# Mutating a nanobody against a HicA family toxin

The target was a type II toxin-antitoxin system HicA family toxin from a Chloroflexota bacterium.

Target sequence: MDQPIRYRALLELVPHYGVFEDPRRGKGSERLWIRQLPDGSKRSIPVTCHHTGDVVGVGLVKAIRRRLLLTEKDGVPDEEFYARK

Starting nanobody (VHH): QVQLVESGGGLVQPGGSLRLSCAASGFTFDDFTMGWYRQAPGKQRELVARFITDVGTSYADSVKGRFTISGDNAKNTVYLQMNSLKPEDTAVYYCNALPDVISAGSSDYDYWGQGTQVTVSS

Here is the predicted structure of the unmutated complex.
Amino acid sequence: MDQPIRYRALLELVPHYGVFEDPRRGKGSERLWIRQLPDGSKRSIPVTCHHTGDVVGVGLVKAIRRRLLLTEKDGVPDEEFYARK
Amino acid sequence: QVQLVESGGGLVQPGGSLRLSCAASGFTFDDFTMGWYRQAPGKQRELVARFITDVGTSYADSVKGRFTISGDNAKNTVYLQMNSLKPEDTAVYYCNALPDVISAGSSDYDYWGQGTQVTVSS
Repeated sequence: MDQPIRYRALLELVPHYGVFEDPRRGKGSERLWIRQLPDGSKRSIPVTCHHTGDVVGVGLVKAIRRRLLLTEKDGVPDEEFYARK
Repeated sequence: QVQLVESGGGLVQPGGSLRLSCAASGFTFDDFTMGWYRQAPGKQRELVARFITDVGTSYADSVKGRFTISGDNAKNTVYLQMNSLKPEDTAVYYCNALPDVISAGSSDYDYWGQGTQVTVSS
């Protein structure tokens, strides 16, 4: 079951799955998250963040996981995803 | 191949309304995140409204309750209804399309229209 999570915590866990912020977007509140897939293609989702301590709500967490292929259906159990530190 | 064409901008008095259109070609909406951005002189481009399929819409705080993003999949067109316009809304408004899947080897992630000017002044 997806749950809200602080932006900083989410940003620290997603690199384990090959997710990064596009460096060309700069440091504004609008970020672009990219996941490089094994076949060389990429998945993307825009993410808004004003402060790294902001809470990313369940809806956006679900969207991030779905768009970047990080759901249970994609092979990433909820317990595993949220257990990262 | 992918084209975004904005229209509907213009000069309007404070309190007025405008409806912007973004006609898209070369893709289908199911594969993209669509959004409206704006850039005022001397400022950075900022998000105004975004629609993500299966997630919903989001708005900048400065436009909440006044602006509405919508789409017509049959026409491959995204709209921005702008009500209760203020001088602070004066900017060039851009349509953006971000593909869900970026091809291997591509260095460009999203597509932008050329923009449409909105000027709110008495």

The site spanned the target's strand residues Lys42 to Pro46, neighboring Glu30, Leu32 and Ile34, a loop carrying Asp22, Arg24 and Arg25, and a helix from Gly59 to Arg67. The nanobody's CDR3 ran along the strand and reached the loop, while CDR1 and CDR2 lay near Pro46 and the helix. Numbering is sequential along each chain and follows no antibody scheme.

All structures, and all verdicts on whether binding rose, fell or held, came from computation rather than measurement. Each candidate was made from, and compared with, the best design so far, called the template.

## 1. Leu98Tyr/Asp100Tyr/Ile102Val

In CDR3, Leu98 packed on target Leu32 and Pro46, and Asp100 formed a salt bridge with target Arg67. The backbones of Asp100 and Ile102 paired with target Ser44 and Lys42, respectively. Predicted affinity went down, and the starting design remained the template. The complex could not be modelled reliably. Two aromatic rings may have crowded the strand, but no mutation could be blamed individually.

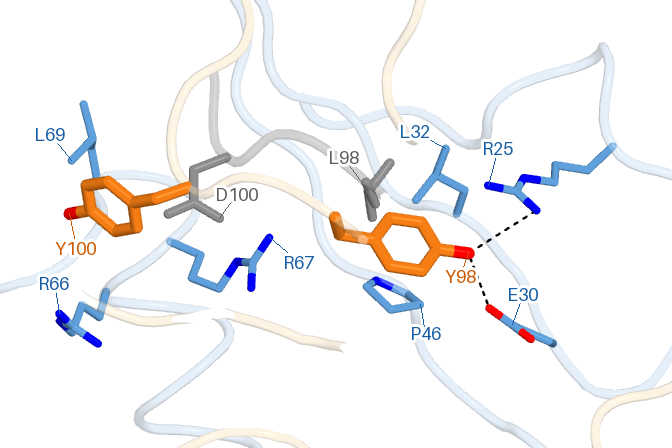
Leu98Tyr and Asp100Tyr near target Leu32, Pro46 and Arg67, with old side chains gray, new ones orange and target residues blue. Here and below, any dashes link polar atoms that lie close in one sampled model; some don't hold up in repeat predictions, and the text doesn't count them.

## 2. Asp100Glu/Tyr109Gln/Asp110Val

Asp100 and Asp110 formed salt bridges with target Arg67 and Arg25, respectively, while Tyr109 lay against target Asp22, Leu32, Ile34 and Lys42. The variant looked like a worse binder in the prediction and was dropped. No dependable binding geometry emerged. Removing both a broad aromatic surface and the charge facing Arg25 was a plausible cause.

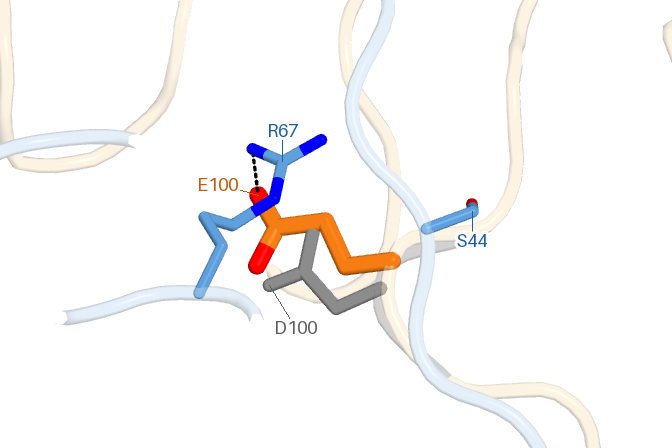
Asp100Glu with target Ser44 and Arg67.

## 3. Ala104Asn

Ala104, in CDR3, rested on target Gly40. Given Ala104Asn, the model expected diminished binding, so alanine stayed. With the binder's placement uncertain, contacts offered no explanation. A polar amide may fit poorly where a methyl group had sat against the target's backbone.

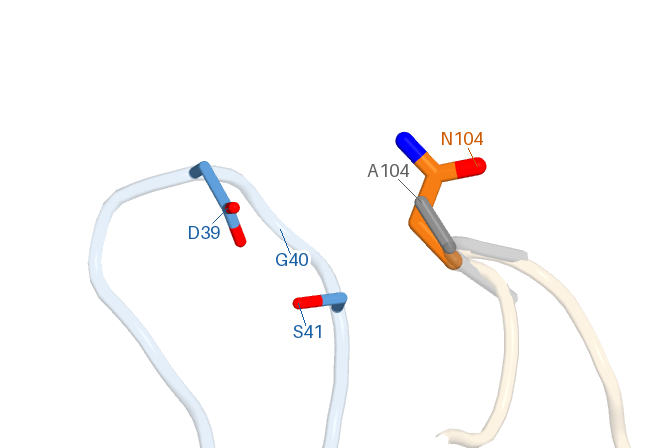
Ala104Asn with target Asp39, Gly40 and Ser41.

## 4. Val55Ile

Val55, in CDR2, packed against Ala63 of the target helix. The change seemed to do nothing for predicted binding and was not kept. Isoleucine met the same alanine, so its extra carbon apparently found nothing useful to cover.

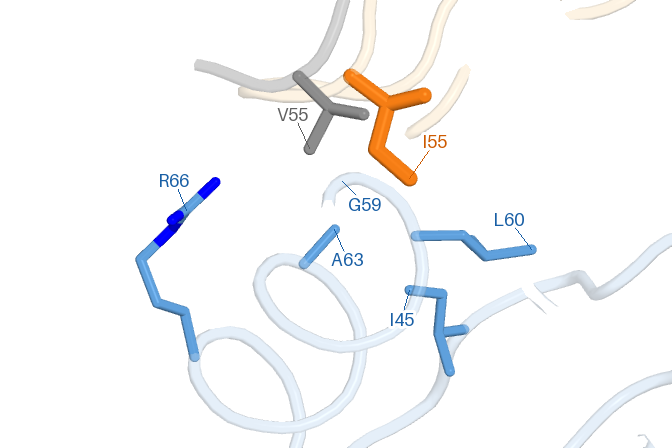
Val55Ile with target Gly59, Leu60, Ala63 and Arg66.

## 5. Gly56Val

Gly56, also in CDR2, had no consistent contact with the target. The likely effect of Gly56Val was that binding got neither stronger nor weaker, and the template stood. Valine reached target Gly59 and Leu60, and binder Tyr37 and Ile52 gained contacts, but Leu98 came off target Leu32. The gains and the loss may have cancelled.

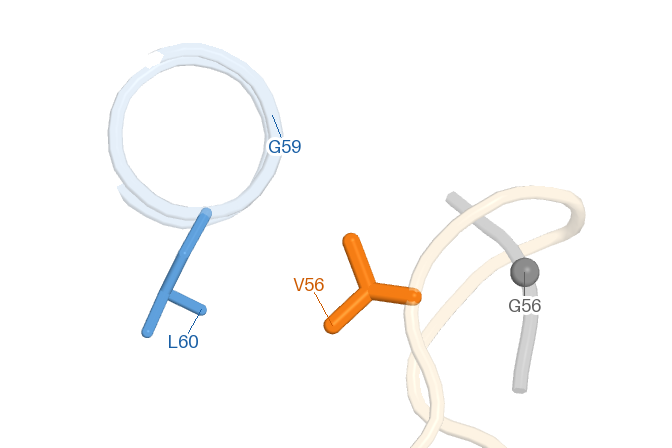
Gly56Val with target Gly59 and Leu60.

## 6. Asp110Glu

Asp110, late in CDR3, formed a salt bridge with target Arg25. Predicted affinity rose sharply, and this candidate became the template.

Glutamate kept the bridge and also packed against target Arg25 and Leu32. Elsewhere, binder Tyr37 hydrogen-bonded to target Arg25, Ser106 gained a backbone hydrogen bond with target Lys42, and Ile52 met target Arg67. The extra methylene probably let the acid reach its partner while burying more surface. That apparently outweighed a close approach to the like-charged target Asp22 and the loss of backbone bonds from Pro99 and Asp100 to target Ser44.

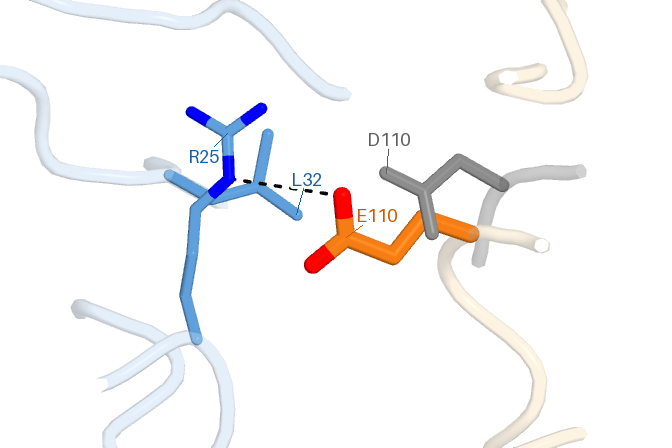
Asp110Glu with target Arg25 and Leu32.

## 7. Asp100Thr

In the new template, Asp100 retained its salt bridge to target Arg67. The Asp100Thr variant was predicted to be a worse binder and was set aside. Threonine only grazed target Lys42 to Ser44 and Arg67, and binder Ile52 lost its packing on that arginine. In this setting, the charge pair seemed to have been given up with nothing to replace it.

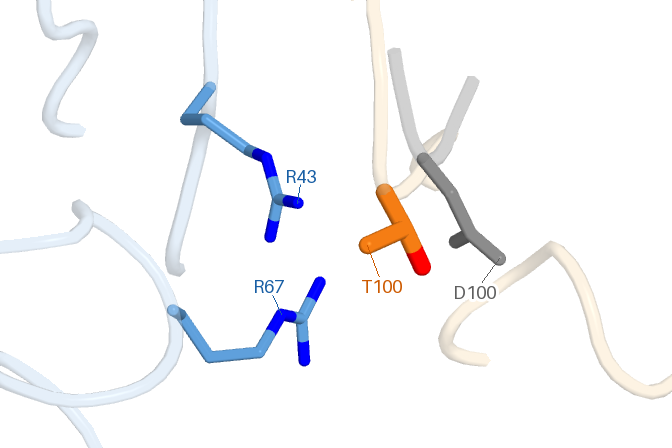
Asp100Thr with target Arg43 and Arg67.

## 8. Leu98Ile/Asp100Thr/Ala104Pro

Leu98 covered target Leu32 and Pro46, Asp100 paired with target Arg67, and Ala104 touched target Gly40. Given these mutations, the model expected essentially unaltered binding, and the template was retained.

Ile98 preserved the leucine's contacts, and Pro104 extended to target Ser41. This time Thr100 both hydrogen-bonded to and packed on target Arg67, while binder Thr33 and Pro99 regained contacts with target Pro46 and Ser44. Threonine's value thus appeared to depend on its surroundings.

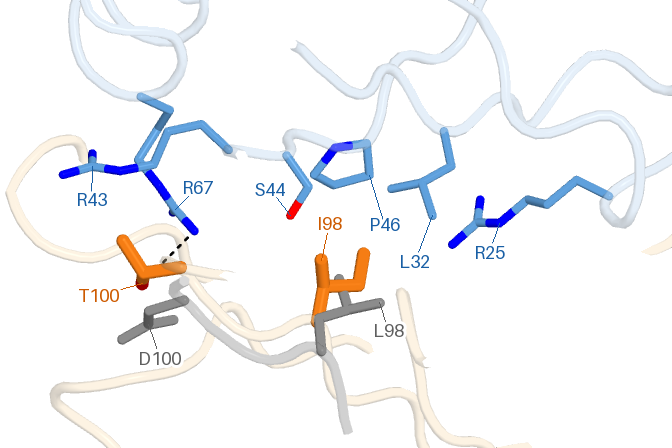
Leu98Ile and Asp100Thr with target Leu32, Ser44, Pro46 and Arg67.

## 9. Thr33Ala

Thr33, in CDR1, hydrogen-bonded to target Arg67. The change seemed to help predicted binding and was carried forward with Glu110.

Alanine gave up that bond and packed on target Pro46. The backbone bonds from Pro99 and Asp100 to target Ser44 returned, although Tyr109 lost touch with target Phe20 and binder Arg50 drew near the like-charged target Arg25. A nonpolar side chain against the proline may have let CDR3 settle back along the strand.

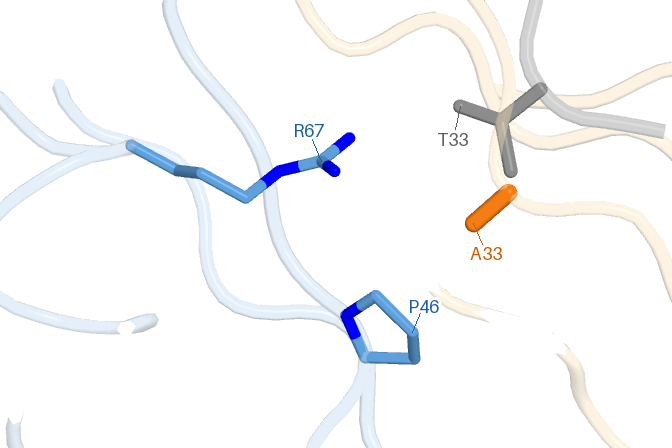
Thr33Ala with target Pro46 and Arg67.

## 10. Ala33Leu/Ser103Tyr/Ser107Ile

Ala33 sat on target Pro46. In CDR3, Ser103 skimmed target Gly40 to Lys42, and Ser107 had a backbone hydrogen bond with target Arg24. The expected effect was neither stronger nor weaker binding, so none of the mutations was kept.

Leu33 added packing on target Arg67, Tyr103 hardly engaged the target, and Ile107 kept the backbone bond. Asp100 lost its pairing with target Ser44, while Arg50 and Pro99 gained contacts. The added bulk seemed to rearrange the interface without net benefit.

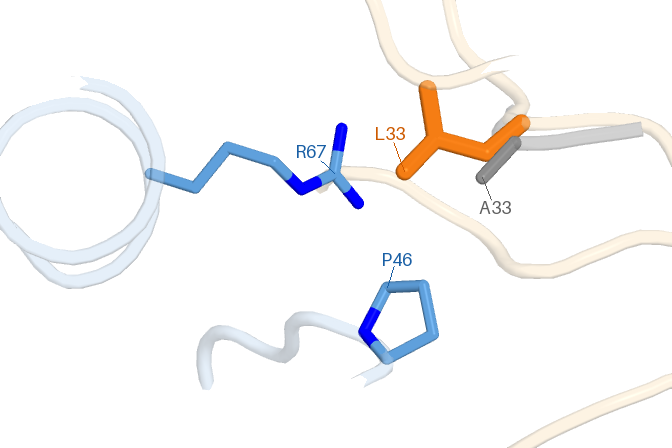
Ala33Leu with target Pro46 and Arg67.

## 11. Ala104Pro

Ala104 still lay against target Gly40. Predicted affinity stayed flat, and the template was unchanged. Proline touched both Gly40 and Ser41 of the target. Set beside the earlier asparagine, this suggested that a compact, nonpolar residue was sufficient here.

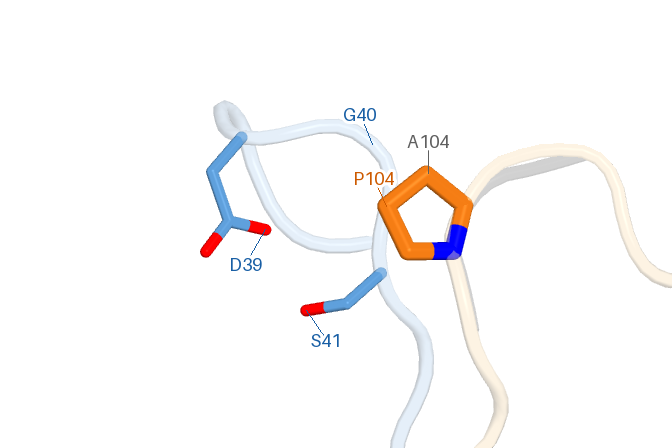
Ala104Pro with target Asp39, Gly40 and Ser41.

## 12. Phe32Gly/Thr53Asp/Asp100Thr

Phe32, in CDR1, made no lasting target contact, and Thr53, in CDR2, brushed target Arg67. Asp100 paired with target Ser44 through its backbone. The variant looked like a better binder in the prediction and became the template.

Gly32 made a backbone hydrogen bond with target Arg67. Thr100 kept the strand pairing while hydrogen-bonding to and packing on the same arginine. Asp53 remained peripheral, but its neighbor Asp54 gained a salt bridge to Arg67. Surrounding that arginine with all three CDRs may explain why threonine suited this setting, though no single mutation could be credited.

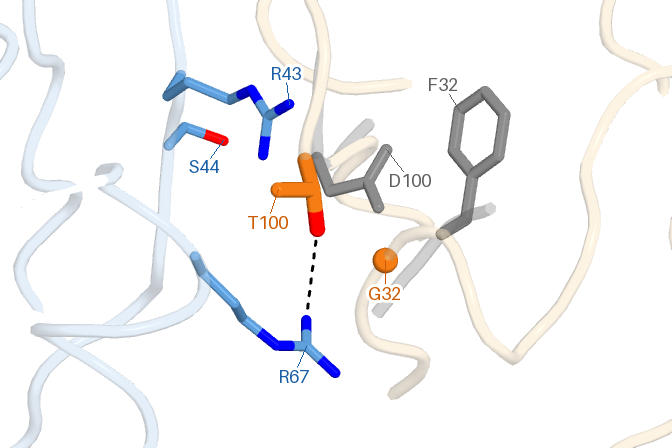
Asp100Thr and Phe32Gly with target Arg43, Ser44 and Arg67.

## 13. Ser103Pro/Ala104Pro/Ser107Asp

Ser103 grazed target Ser41, Ala104 packed on target Gly40, and Ser107 had its backbone bond with target Arg24. Given this set, the model expected about the same binding, and it was not adopted. Pro103 stayed marginal, Pro104 reached target Ser41, and Asp107 added a salt bridge to target Lys42. These contacts may have been too exposed to contribute much.

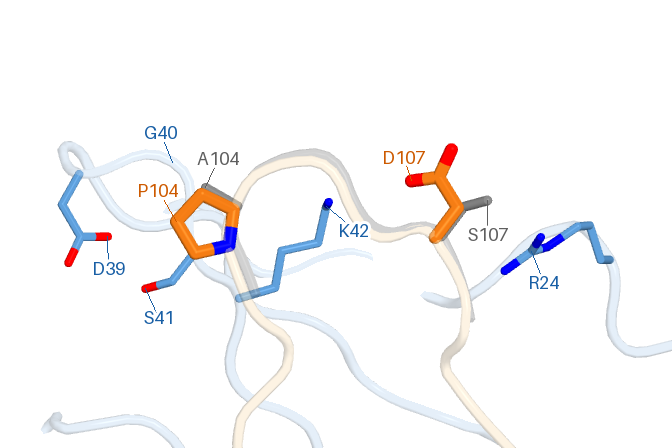
Ala104Pro and Ser107Asp with target Arg24, Gly40, Ser41 and Lys42.

## 14. Ile102Leu/Ser107Ala/Tyr109Leu

Ile102 paired with and packed on target Lys42, Ser107 bonded to target Arg24, and Tyr109 spanned target Asp22, Arg24, Ile34 and Lys42. The change seemed to hurt predicted binding badly and was discarded.

Leu102 and Ala107 preserved their predecessors' contacts. Leu109 picked up target Leu32 but no longer reached Arg24 or Lys42. Binder Val101 also left target Arg43, and Ser106 lost its bond with target Lys42. The missing aromatic ring, well suited to lying against long basic side chains, was the likeliest cause, although it was not tested alone.

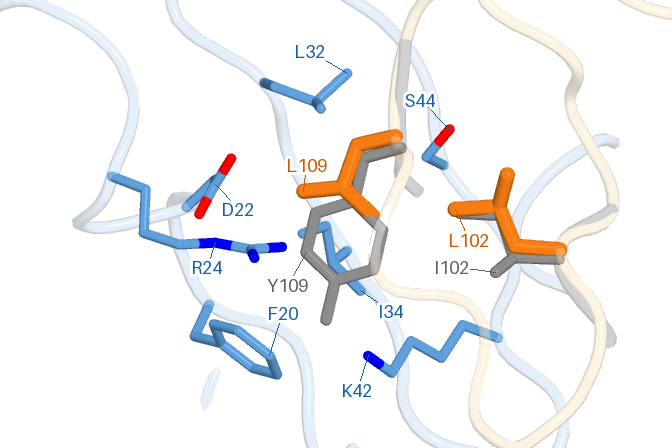
Tyr109Leu and Ile102Leu with target Asp22, Arg24, Leu32, Ile34 and Lys42.

## 15. Ala104Pro

This mutation recurred on the current template, where Ala104 again touched target Gly40. Binding was predicted to get neither stronger nor weaker, and alanine remained. Proline once more added target Ser41, reinforcing the impression that this contact was worth little.

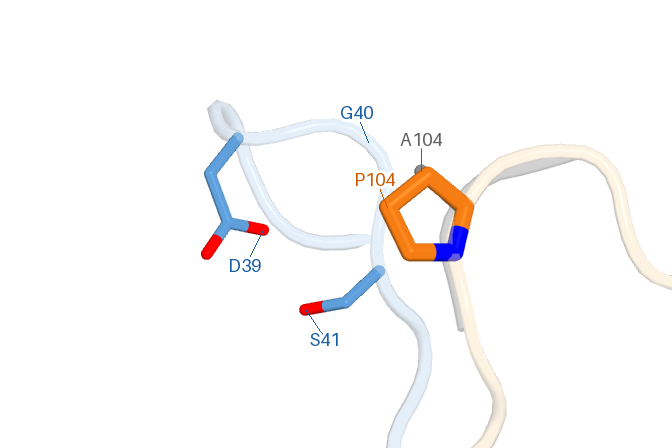
Ala104Pro beside target Asp39, Gly40 and Ser41.

## 16. Arg50Glu

Arg50, in CDR2, formed a salt bridge with target Glu30 while lying close to the like-charged target Arg25. Predicted affinity fell steeply, and arginine was retained.

Glu50 merely brushed target Pro46 and formed no bridge to Arg25. Binder Gly32 and Asp54 lost target Arg67, and Ala33 lost target Pro46, despite new packing by Tyr37, Gln44 and Val55. Reversing the charge opposite Glu30 probably removed an anchor that also positioned CDR1 and CDR2.

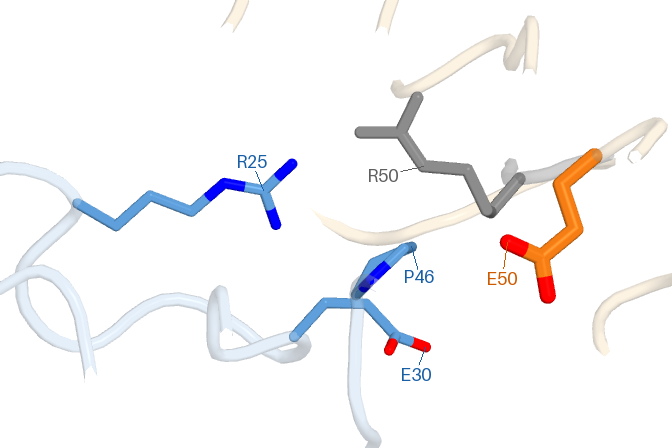
Arg50Glu with target Arg25, Glu30 and Pro46.

## 17. Ser107Asp

Ser107 was linked to target Arg24 by a backbone hydrogen bond. The Ser107Asp variant looked neither better nor worse as a predicted binder and was not kept. Aspartate preserved the bond and formed a salt bridge with target Lys42, while binder Asp54 gained packing on target Ala63. The new charge pair may only have repaid the cost of displacing water.

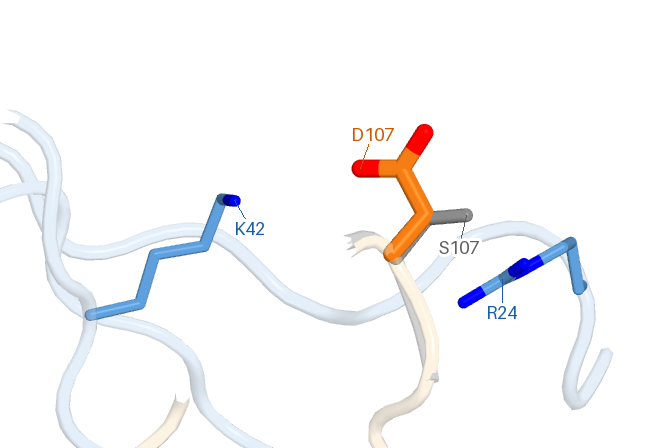
Ser107Asp with target Arg24 and Lys42.

## 18. Ile52Val/Asn96His/Glu110Ile

Ile52, in CDR2, packed on target Pro46. In CDR3, Asn96 lightly touched target Arg25, and Glu110 formed a salt bridge with it, close to target Asp22. Given these mutations, the model expected greatly diminished binding, and the template stood. No trustworthy complex was obtained. Losing the acid facing Arg25 was the leading suspect, as in candidate 2, but the other mutations may have contributed.

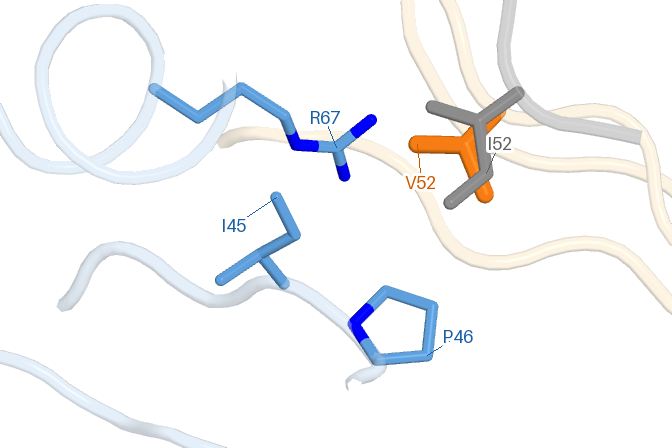
Ile52Val with target Ile45, Pro46 and Arg67.

## The best design

Candidate 12 was the overall best, carrying Phe32Gly/Thr33Ala/Thr53Asp/Asp100Thr/Asp110Glu. It was predicted to bind far better than the starting nanobody, with a confidently modelled interface.

Final sequence: QVQLVESGGGLVQPGGSLRLSCAASGFTFDDGAMGWYRQAPGKQRELVARFIDDVGTSYADSVKGRFTISGDNAKNTVYLQMNSLKPEDTAVYYCNALPTVISAGSSDYEYWGQGTQVTVSS

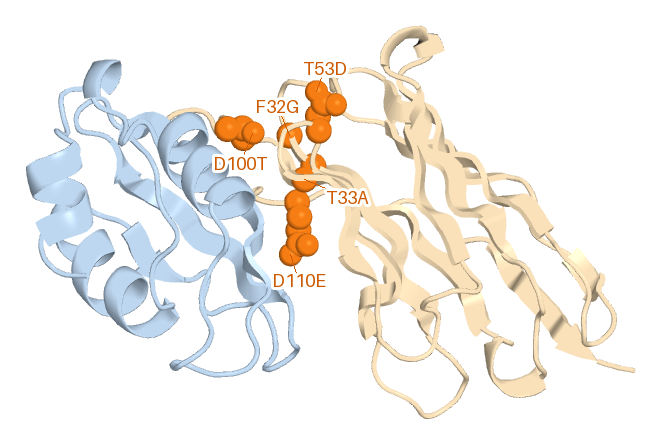
The whole final complex, with the target pale blue, the binder pale orange and side chains that differ from the start as orange spheres.

## What the target wants from a binder

The predictions favored charge partners at two places: glutamate rather than aspartate at binder position 110 for target Arg25, and arginine at 50 for target Glu30. They favored a CDR3 backbone paired with target Lys42 and Ser44 and, less certainly, tyrosine at 109 across target Asp22, Arg24, Ile34 and Lys42.

Target Pro46 was best served by nonpolar neighbors, namely binder Ala33, Ile52 and Leu98. Target Arg67 was best surrounded by the Gly32 backbone, Asp54 and Thr100, with threonine favored only in combination.

Added bulk at binder positions 55 and 56, proline at 104 and an acid at 107 brought no predicted gain. The predictions argued against reversing the charge at 50, placing asparagine at 104 or introducing Thr100 alone. On the weaker evidence of combined mutations, they also disfavored tyrosines at both 98 and 100, removing the ring at 109 and replacing the acid at 110 with a hydrophobic residue.